# Editing a minibinder against a DUF2690 protein

The target is a DUF2690 domain-containing protein from Amycolatopsis vastitatis: MSHLNSGGDWSEAYVELRYSLKCHTAWARLSNAYGPDPGNFTGGYALIHRNSDLKQYRCDLVDAAENTSCYTAMVYDKDPITSSAYGFDHDWKLRHWVKAWTSPY

The starting binder has 85 residues: QSPLERLTIFLINLTQDLLNAGTSFIYKNKLSKKTARQVMQAVKKIIEELWQAAKAGKVSSDFEAYRKSVLAAAKKRFEEIEKNN

Backbone model:
Amino acid sequence: MSHLNSGGDWSEAYVELRYSLKCHTAWARLSNAYGPDPGNFTGGYALIHRNSDLKQYRCDLVDAAENTSCYTAMVYDKDPITSSAYGFDHDWKLRHWVKAWTSPY
Amino acid sequence: QSPLERLTIFLINLTQDLLNAGTSFIYKNKLSKKTARQVMQAVKKIIEELWQAAKAGKVSSDFEAYRKSVLAAAKKRFEEIEKNN
């Protein structure tokens, strides 16, 4: 898992690369994130990204809450295929966008 | 770094730049909730289009020029959204 940040300003939100060894699939989960706020900020989102062909699925944060989450659909990523998870959020306390990604797996 | 890794890192950074451009536009122009949501929906659509372009091999190797053109086009789209609301 990777905590979201911008220039060392760390958010409580984090992104995970999740995988099924049985199914050889991966997906992204964005957790402990801020949803869209009443002041016009959209919710953040996560991407599962297959590194070989750039296939992606996205999940959007839709609940207007200080602690919300989403997860994406799965991509097939049996070795040697690898995937990475990317997370983006507008942290209400930091008042700017933060991001993180996971190493390929 | 492979060329594909460089492209991916570039697009991740441009994604954050686009997200910040959208929220900066919203704050500077004091947009309504409705209009602000439309701006950020446009940002997410632009980001999706960037990844489709990368997949199609259509992202310019001149990353600095490409970034500038994408951010300028995004700002023009934000201005159109504001005008229509």

The site consists of strands and neighboring loops. The binder's first helix lies against the target's aromatic Y45, Y86, F88, W97 and W101, while its second reaches target residues including N40, T42, H49 and Q56. All structures and outcomes here are computed, and none has been checked by experiment. Each variant is made from the incumbent, the best design so far.

## 1. N20L

What happens when N20L puts leucine in helix 1? Computed binding goes down. The binder's N20 rests against target W97 and hydrogen-bonds to its backbone. Leucine's side chain cannot make that bond, a plausible reason, although the variant has no reliable pose to inspect.

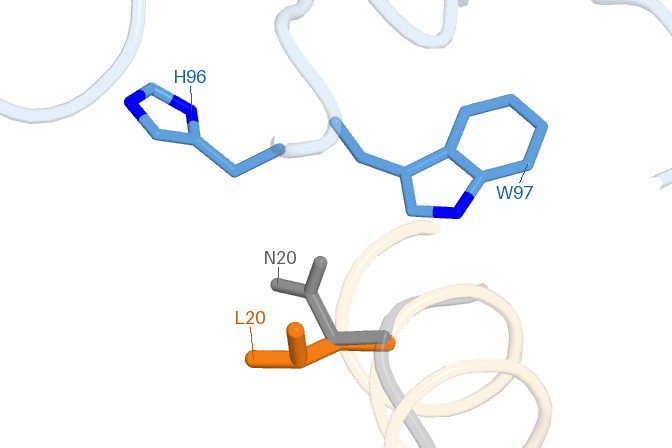
N20L is shown with the old side chain in gray, the new one in orange, and target H96 and W97 in blue. Throughout, dashed lines are the polar contacts of just the one model drawn; the description keeps to bonds found in a majority of the models.

## 2. L4Q, N20T, S32Q and I47F

How do L4Q, N20T, S32Q and I47F fare together? The variant comes out far behind in the prediction. In the incumbent, helix 1 residues L4 and N20 meet target L54 and W97, while loop residue S32 and helix 2 residue I47 only graze target N40 and Y45. The new contacts are uncertain, and no single edit can be blamed.

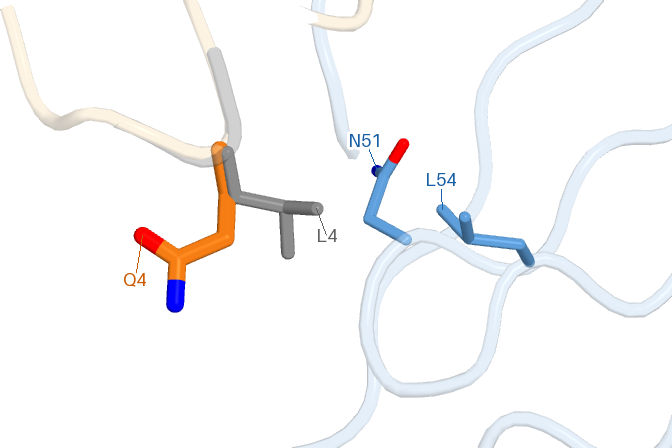
L4Q is shown near target N51 and L54, with the variant laid onto the earlier pose.

## 3. L19I

Does L19I, an exchange of isomers in helix 1, matter? It is predicted to diminish binding sharply. The binder's L19 nestles among target Y45, F88 and W97. Isoleucine branches closer to the backbone and may fit those rings poorly, though its placement is unresolved.

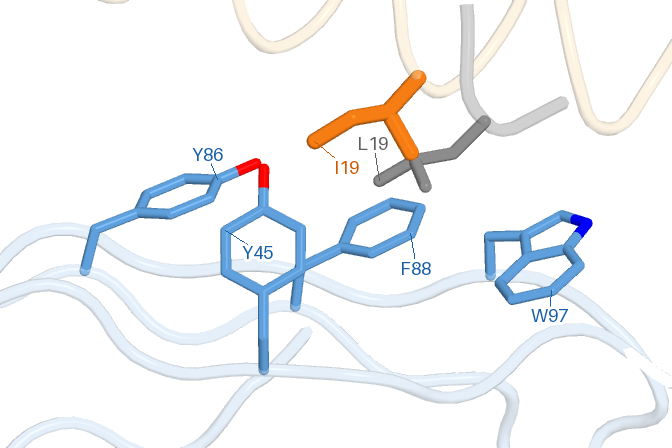
L19I is shown among target Y45, Y86, F88 and W97.

## 4. A36S

What does adding a hydroxyl to helix 2 through A36S do? The edit is strongly disfavored by the calculation. The binder's A36 lies against target N40. Serine is more polar and less inclined to form helices, but without a dependable pose, the contacts do not explain so large a drop.

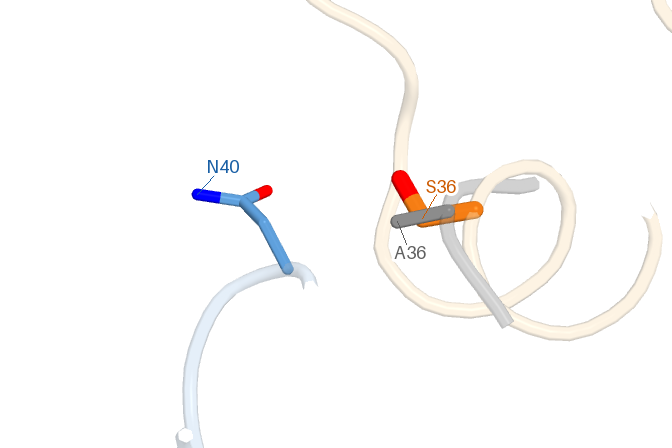
A36S is shown beside target N40.

## 5. M40Q

How does helix 2 take the edit M40Q? The variant is inferior by the score. The binder's M40 presses on target T42 and W97. Glutamine's position is uncertain, but its polar amide probably suits the tryptophan less well than methionine's nonpolar end.

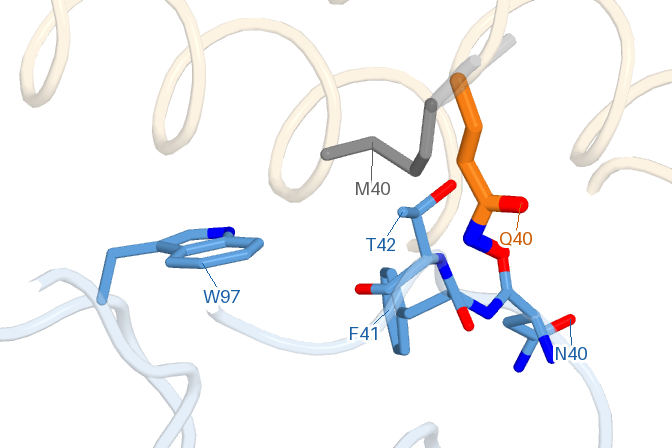
M40Q is shown with target N40, F41, T42 and W97.

## 6. T23V, Y27F, R37A and M40I

What follows from combining T23V and Y27F in helix 1 with R37A and M40I in helix 2? Computed binding goes down steeply. The incumbent's T23 and M40 both contact target W97, while its Y27 and R37 brush target H90 and N40. The variant cannot be placed reliably, so the effects of losing two hydroxyls, a charge and a flexible methionine remain entangled.

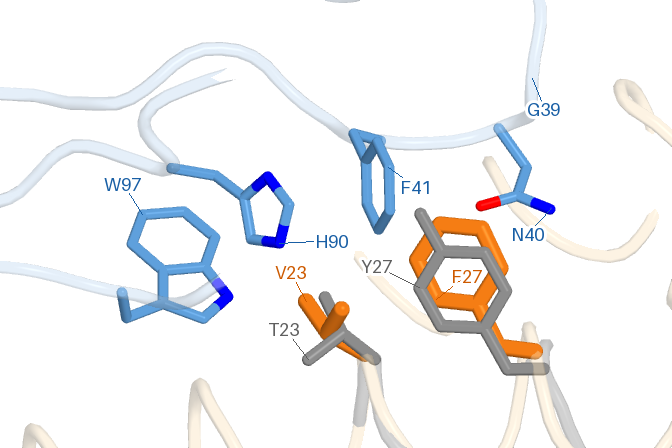
Y27F and T23V are overlaid on the earlier pose, with target G39, N40, F41, H90 and W97.

## 7. N20A

What about N20A, which puts a small, helix-friendly residue in helix 1? It is far inferior by the score. No trustworthy pose emerges, but alanine lacks the amide that bonds to the backbone of target W97. Every replacement tried here removes that amide, which suggests that it matters.

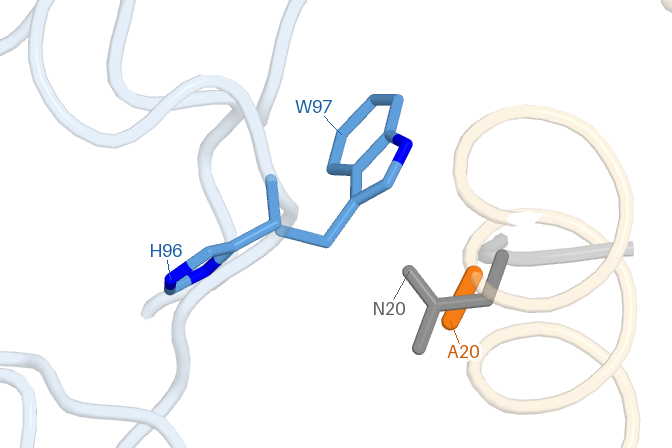
N20A is shown next to target H96 and W97.

## 8. A54R

How does A54R, toward the end of helix 2, affect the design? It is predicted to diminish binding greatly. The binder's A54 only skims target L54, and the new arrangement is unclear. Arginine may be too bulky or too charged here, though so faint a contact explains little.

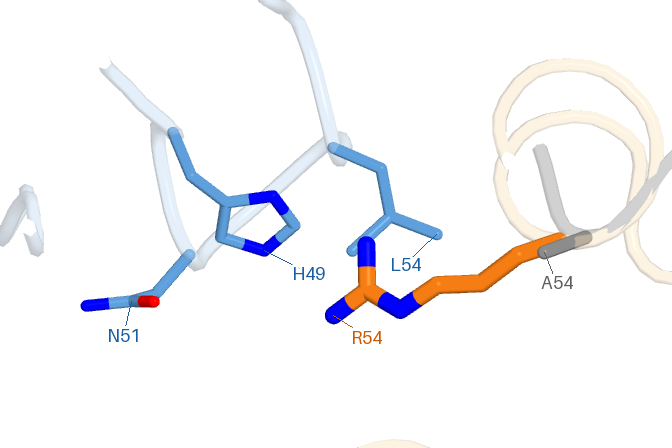
A54R is superimposed on the earlier pose near target H49, N51 and L54.

## 9. Q16H

What happens when Q16H brings a ring into helix 1? The variant comes out far ahead in the prediction and becomes the incumbent. The binder's Q16 hydrogen-bonds to target K99 and to the backbone of target W97. Histidine gives up the K99 bond but keeps the backbone bond, and it extends the packing from K99 to target W97 and V98. The gain plausibly comes from a flat ring that covers more of the strand while still hydrogen-bonding.

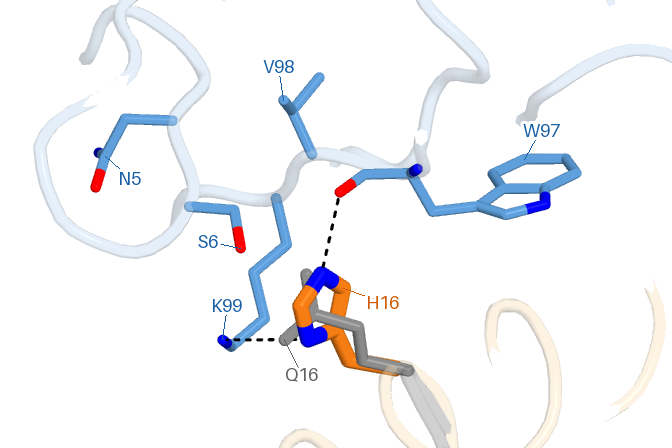
Q16H is shown with target N5, S6, W97, V98 and K99.

## 10. K44M

With H16 in place, what does removing a helix 2 charge through K44M do? It is heavily disfavored by the calculation. The binder's K44 lies against target Y45, forms a salt bridge with target D60, and hydrogen-bonds to target T42 and the G43 backbone. Methionine cannot replace these polar links, which may be why the variant finds no convincing pose.

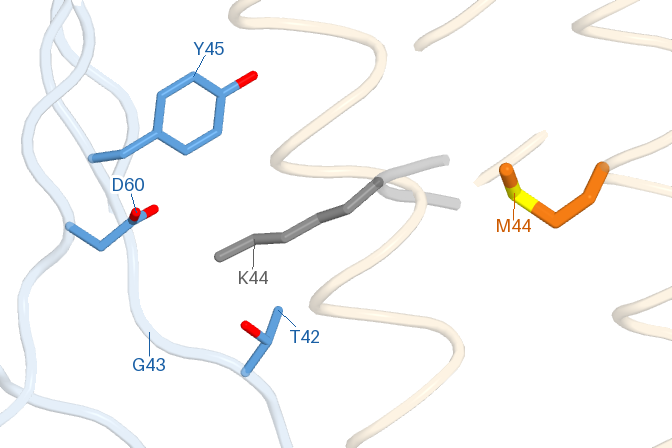
K44M is laid onto the earlier pose beside target T42, G43, Y45 and D60.

## 11. T15E

How does T15E, which adds an acid to helix 1, fare? It is predicted to boost binding and is carried forward. The binder's T15 touches target F88. The longer glutamate keeps that contact and also reaches target Y45, packing against it and making a hydrogen bond that probably helps.

Elsewhere, binder I9 now meets target W101, and binder N13 bonds to target K99. Binder K44 loses its hydrogen bonds to target T42 and G43 and its packing against Y45, ending up near the like charge of target R58.

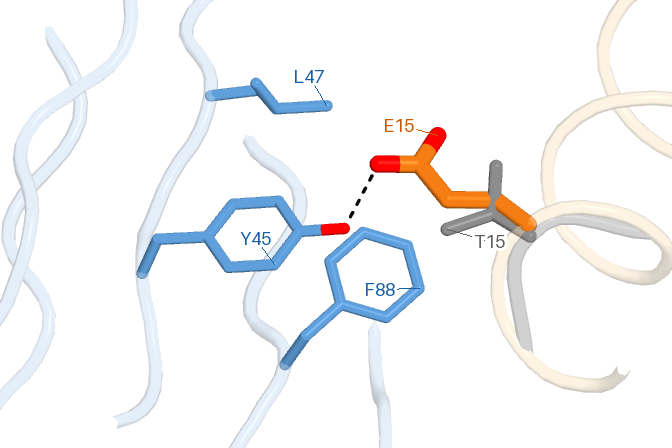
T15E is shown with target Y45, L47 and F88.

## 12. R37A, K44M, E48D and S69A

What comes of R37A, K44M and E48D in helix 2, together with S69A in helix 3? Computed binding goes up, and all four edits join the incumbent. The binder's M44 lies against target Y45 and R58 without lysine's charge repulsion. R37A gives up a bond to the backbone of target N40 and contact with target F41, while binder positions 48 and 69 have no lasting target contact before or after. Among other shifts, binder H16 and Y27 gain bonds to target K99 and H90, while H16 leaves target V98 and binder T23 loses a bond to target W97.

The contrast with K44M alone may reflect context, since lysine has by now lost hydrogen bonds that it made earlier. Still, no variant isolates the source of this gain.

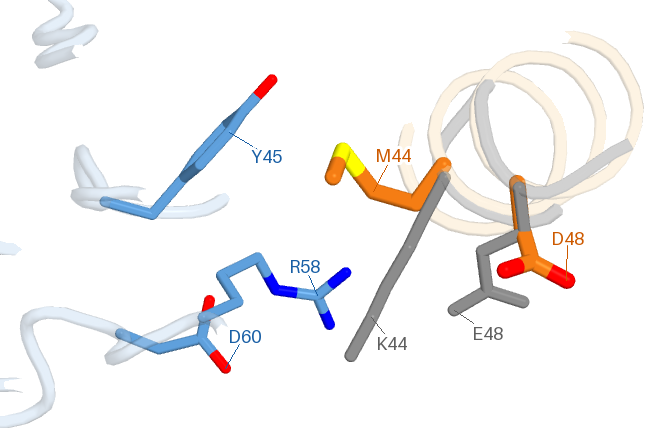
K44M and E48D are shown with target Y45, R58 and D60.

## 13. E15K

What does reversing a helix 1 charge with E15K do? The variant falls far behind in the prediction. The binder's E15 can accept a hydrogen bond from target Y45, which lysine's side chain cannot. Lysine might also be repelled by target R58, though there is no reliable pose to confirm this.

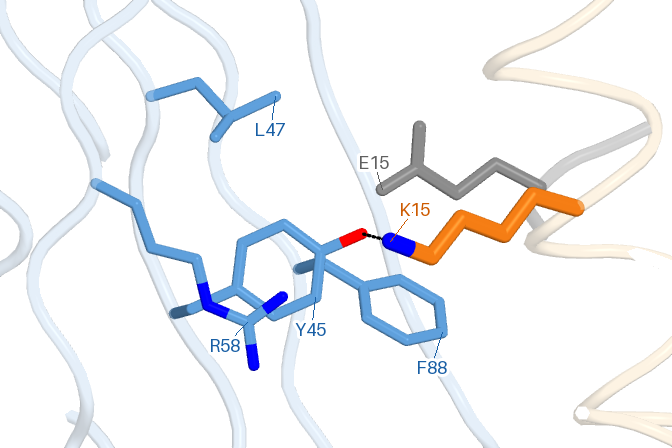
E15K is shown near target Y45, L47, R58 and F88.

## 14. A54P

How does helix 2 respond to A54P? The variant is markedly inferior by the score. Proline makes fuller contact with target L54 than alanine does, and binder H16 regains target V98. However, binder I12 loses target K99, and binder Y27 loses its bond to target H90. Proline lacks a backbone NH, so it may distort the helix and shift distant contacts.

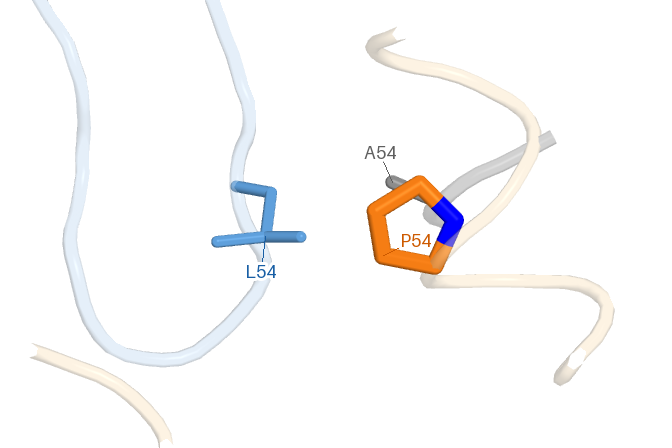
A54P is shown beside target L54.

## 15. L4M, I9V, I12E and I26V

What is the joint effect of L4M, I9V, I12E and I26V along helix 1? Computed binding goes down a long way. The incumbent's L4, I9 and I26 meet target L54, W101 and F41 respectively, and its I12 sits among target Y86, F88, K99 and W101. Burying a charge at position 12 is a reasonable suspect, but the edits come together and the new contacts are unknown.

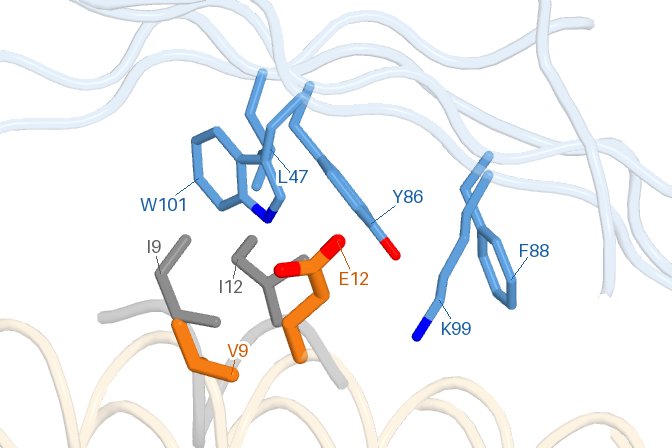
I12E and I9V are shown with target L47, Y86, F88, K99 and W101.

## 16. L4F

What does a larger side chain early in helix 1, L4F, bring? It is strongly disfavored by the calculation. The binder's L4 rests on target L54, whereas phenylalanine loses that contact and merely grazes target N51 and S52. The rigid ring seems unable to settle where leucine does.

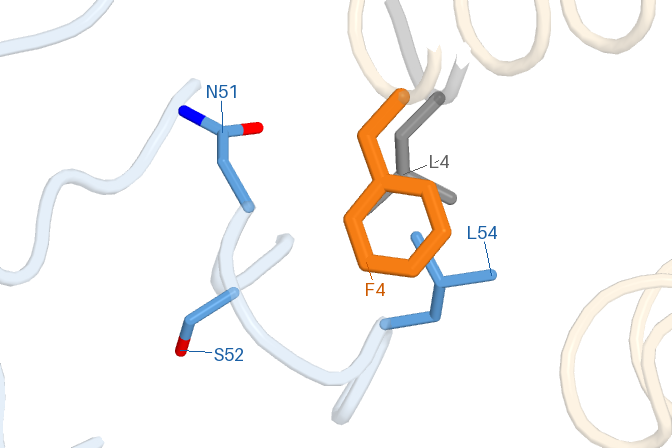
L4F is shown with target N51, S52 and L54.

## The resulting design

The best design overall is variant 12, carrying T15E, Q16H, R37A, K44M, E48D and S69A. It comes out far ahead of the start in the prediction, with a confidently modelled interface.

Its sequence is: QSPLERLTIFLINLEHDLLNAGTSFIYKNKLSKKTAAQVMQAVMKIIDELWQAAKAGKVSSDFEAYRKAVLAAAKKRFEEIEKNN

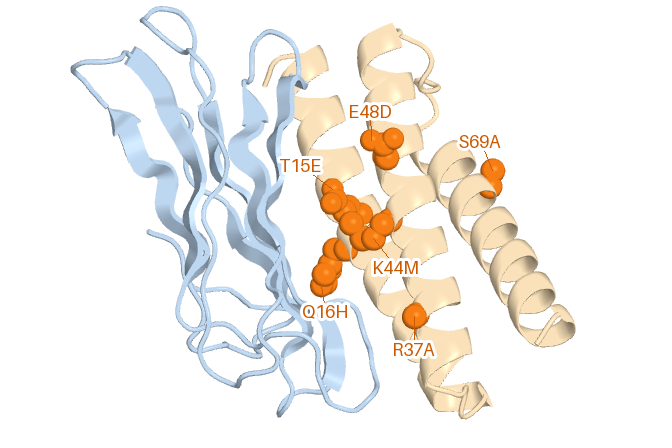
The whole final complex is shown with the target in pale blue, the binder in pale orange, and side chains that differ from the start as orange spheres.

## What this target wants

The predictions favor a first helix that sets aliphatic side chains against the target's nonpolar surface: binder I12 and L19 among the aromatic rings, and binder L4 on target L54. Around them, they favor hydrogen-bonding groups, with glutamate at binder position 15 for target Y45, and histidine at 16 and asparagine at 20 for the backbone of target W97.

On helix 2, they favor methionine at 40 and alanine at 36 and 54. Position 44 appears to suit lysine while its polar links hold, and methionine, alongside its companion edits, once it faces target R58.

The calculations disfavor reshaping the binder's L4 or L19, removing the amide at 20, placing lysine at 15, adding polarity at 36 or 40, and putting arginine or proline at 54.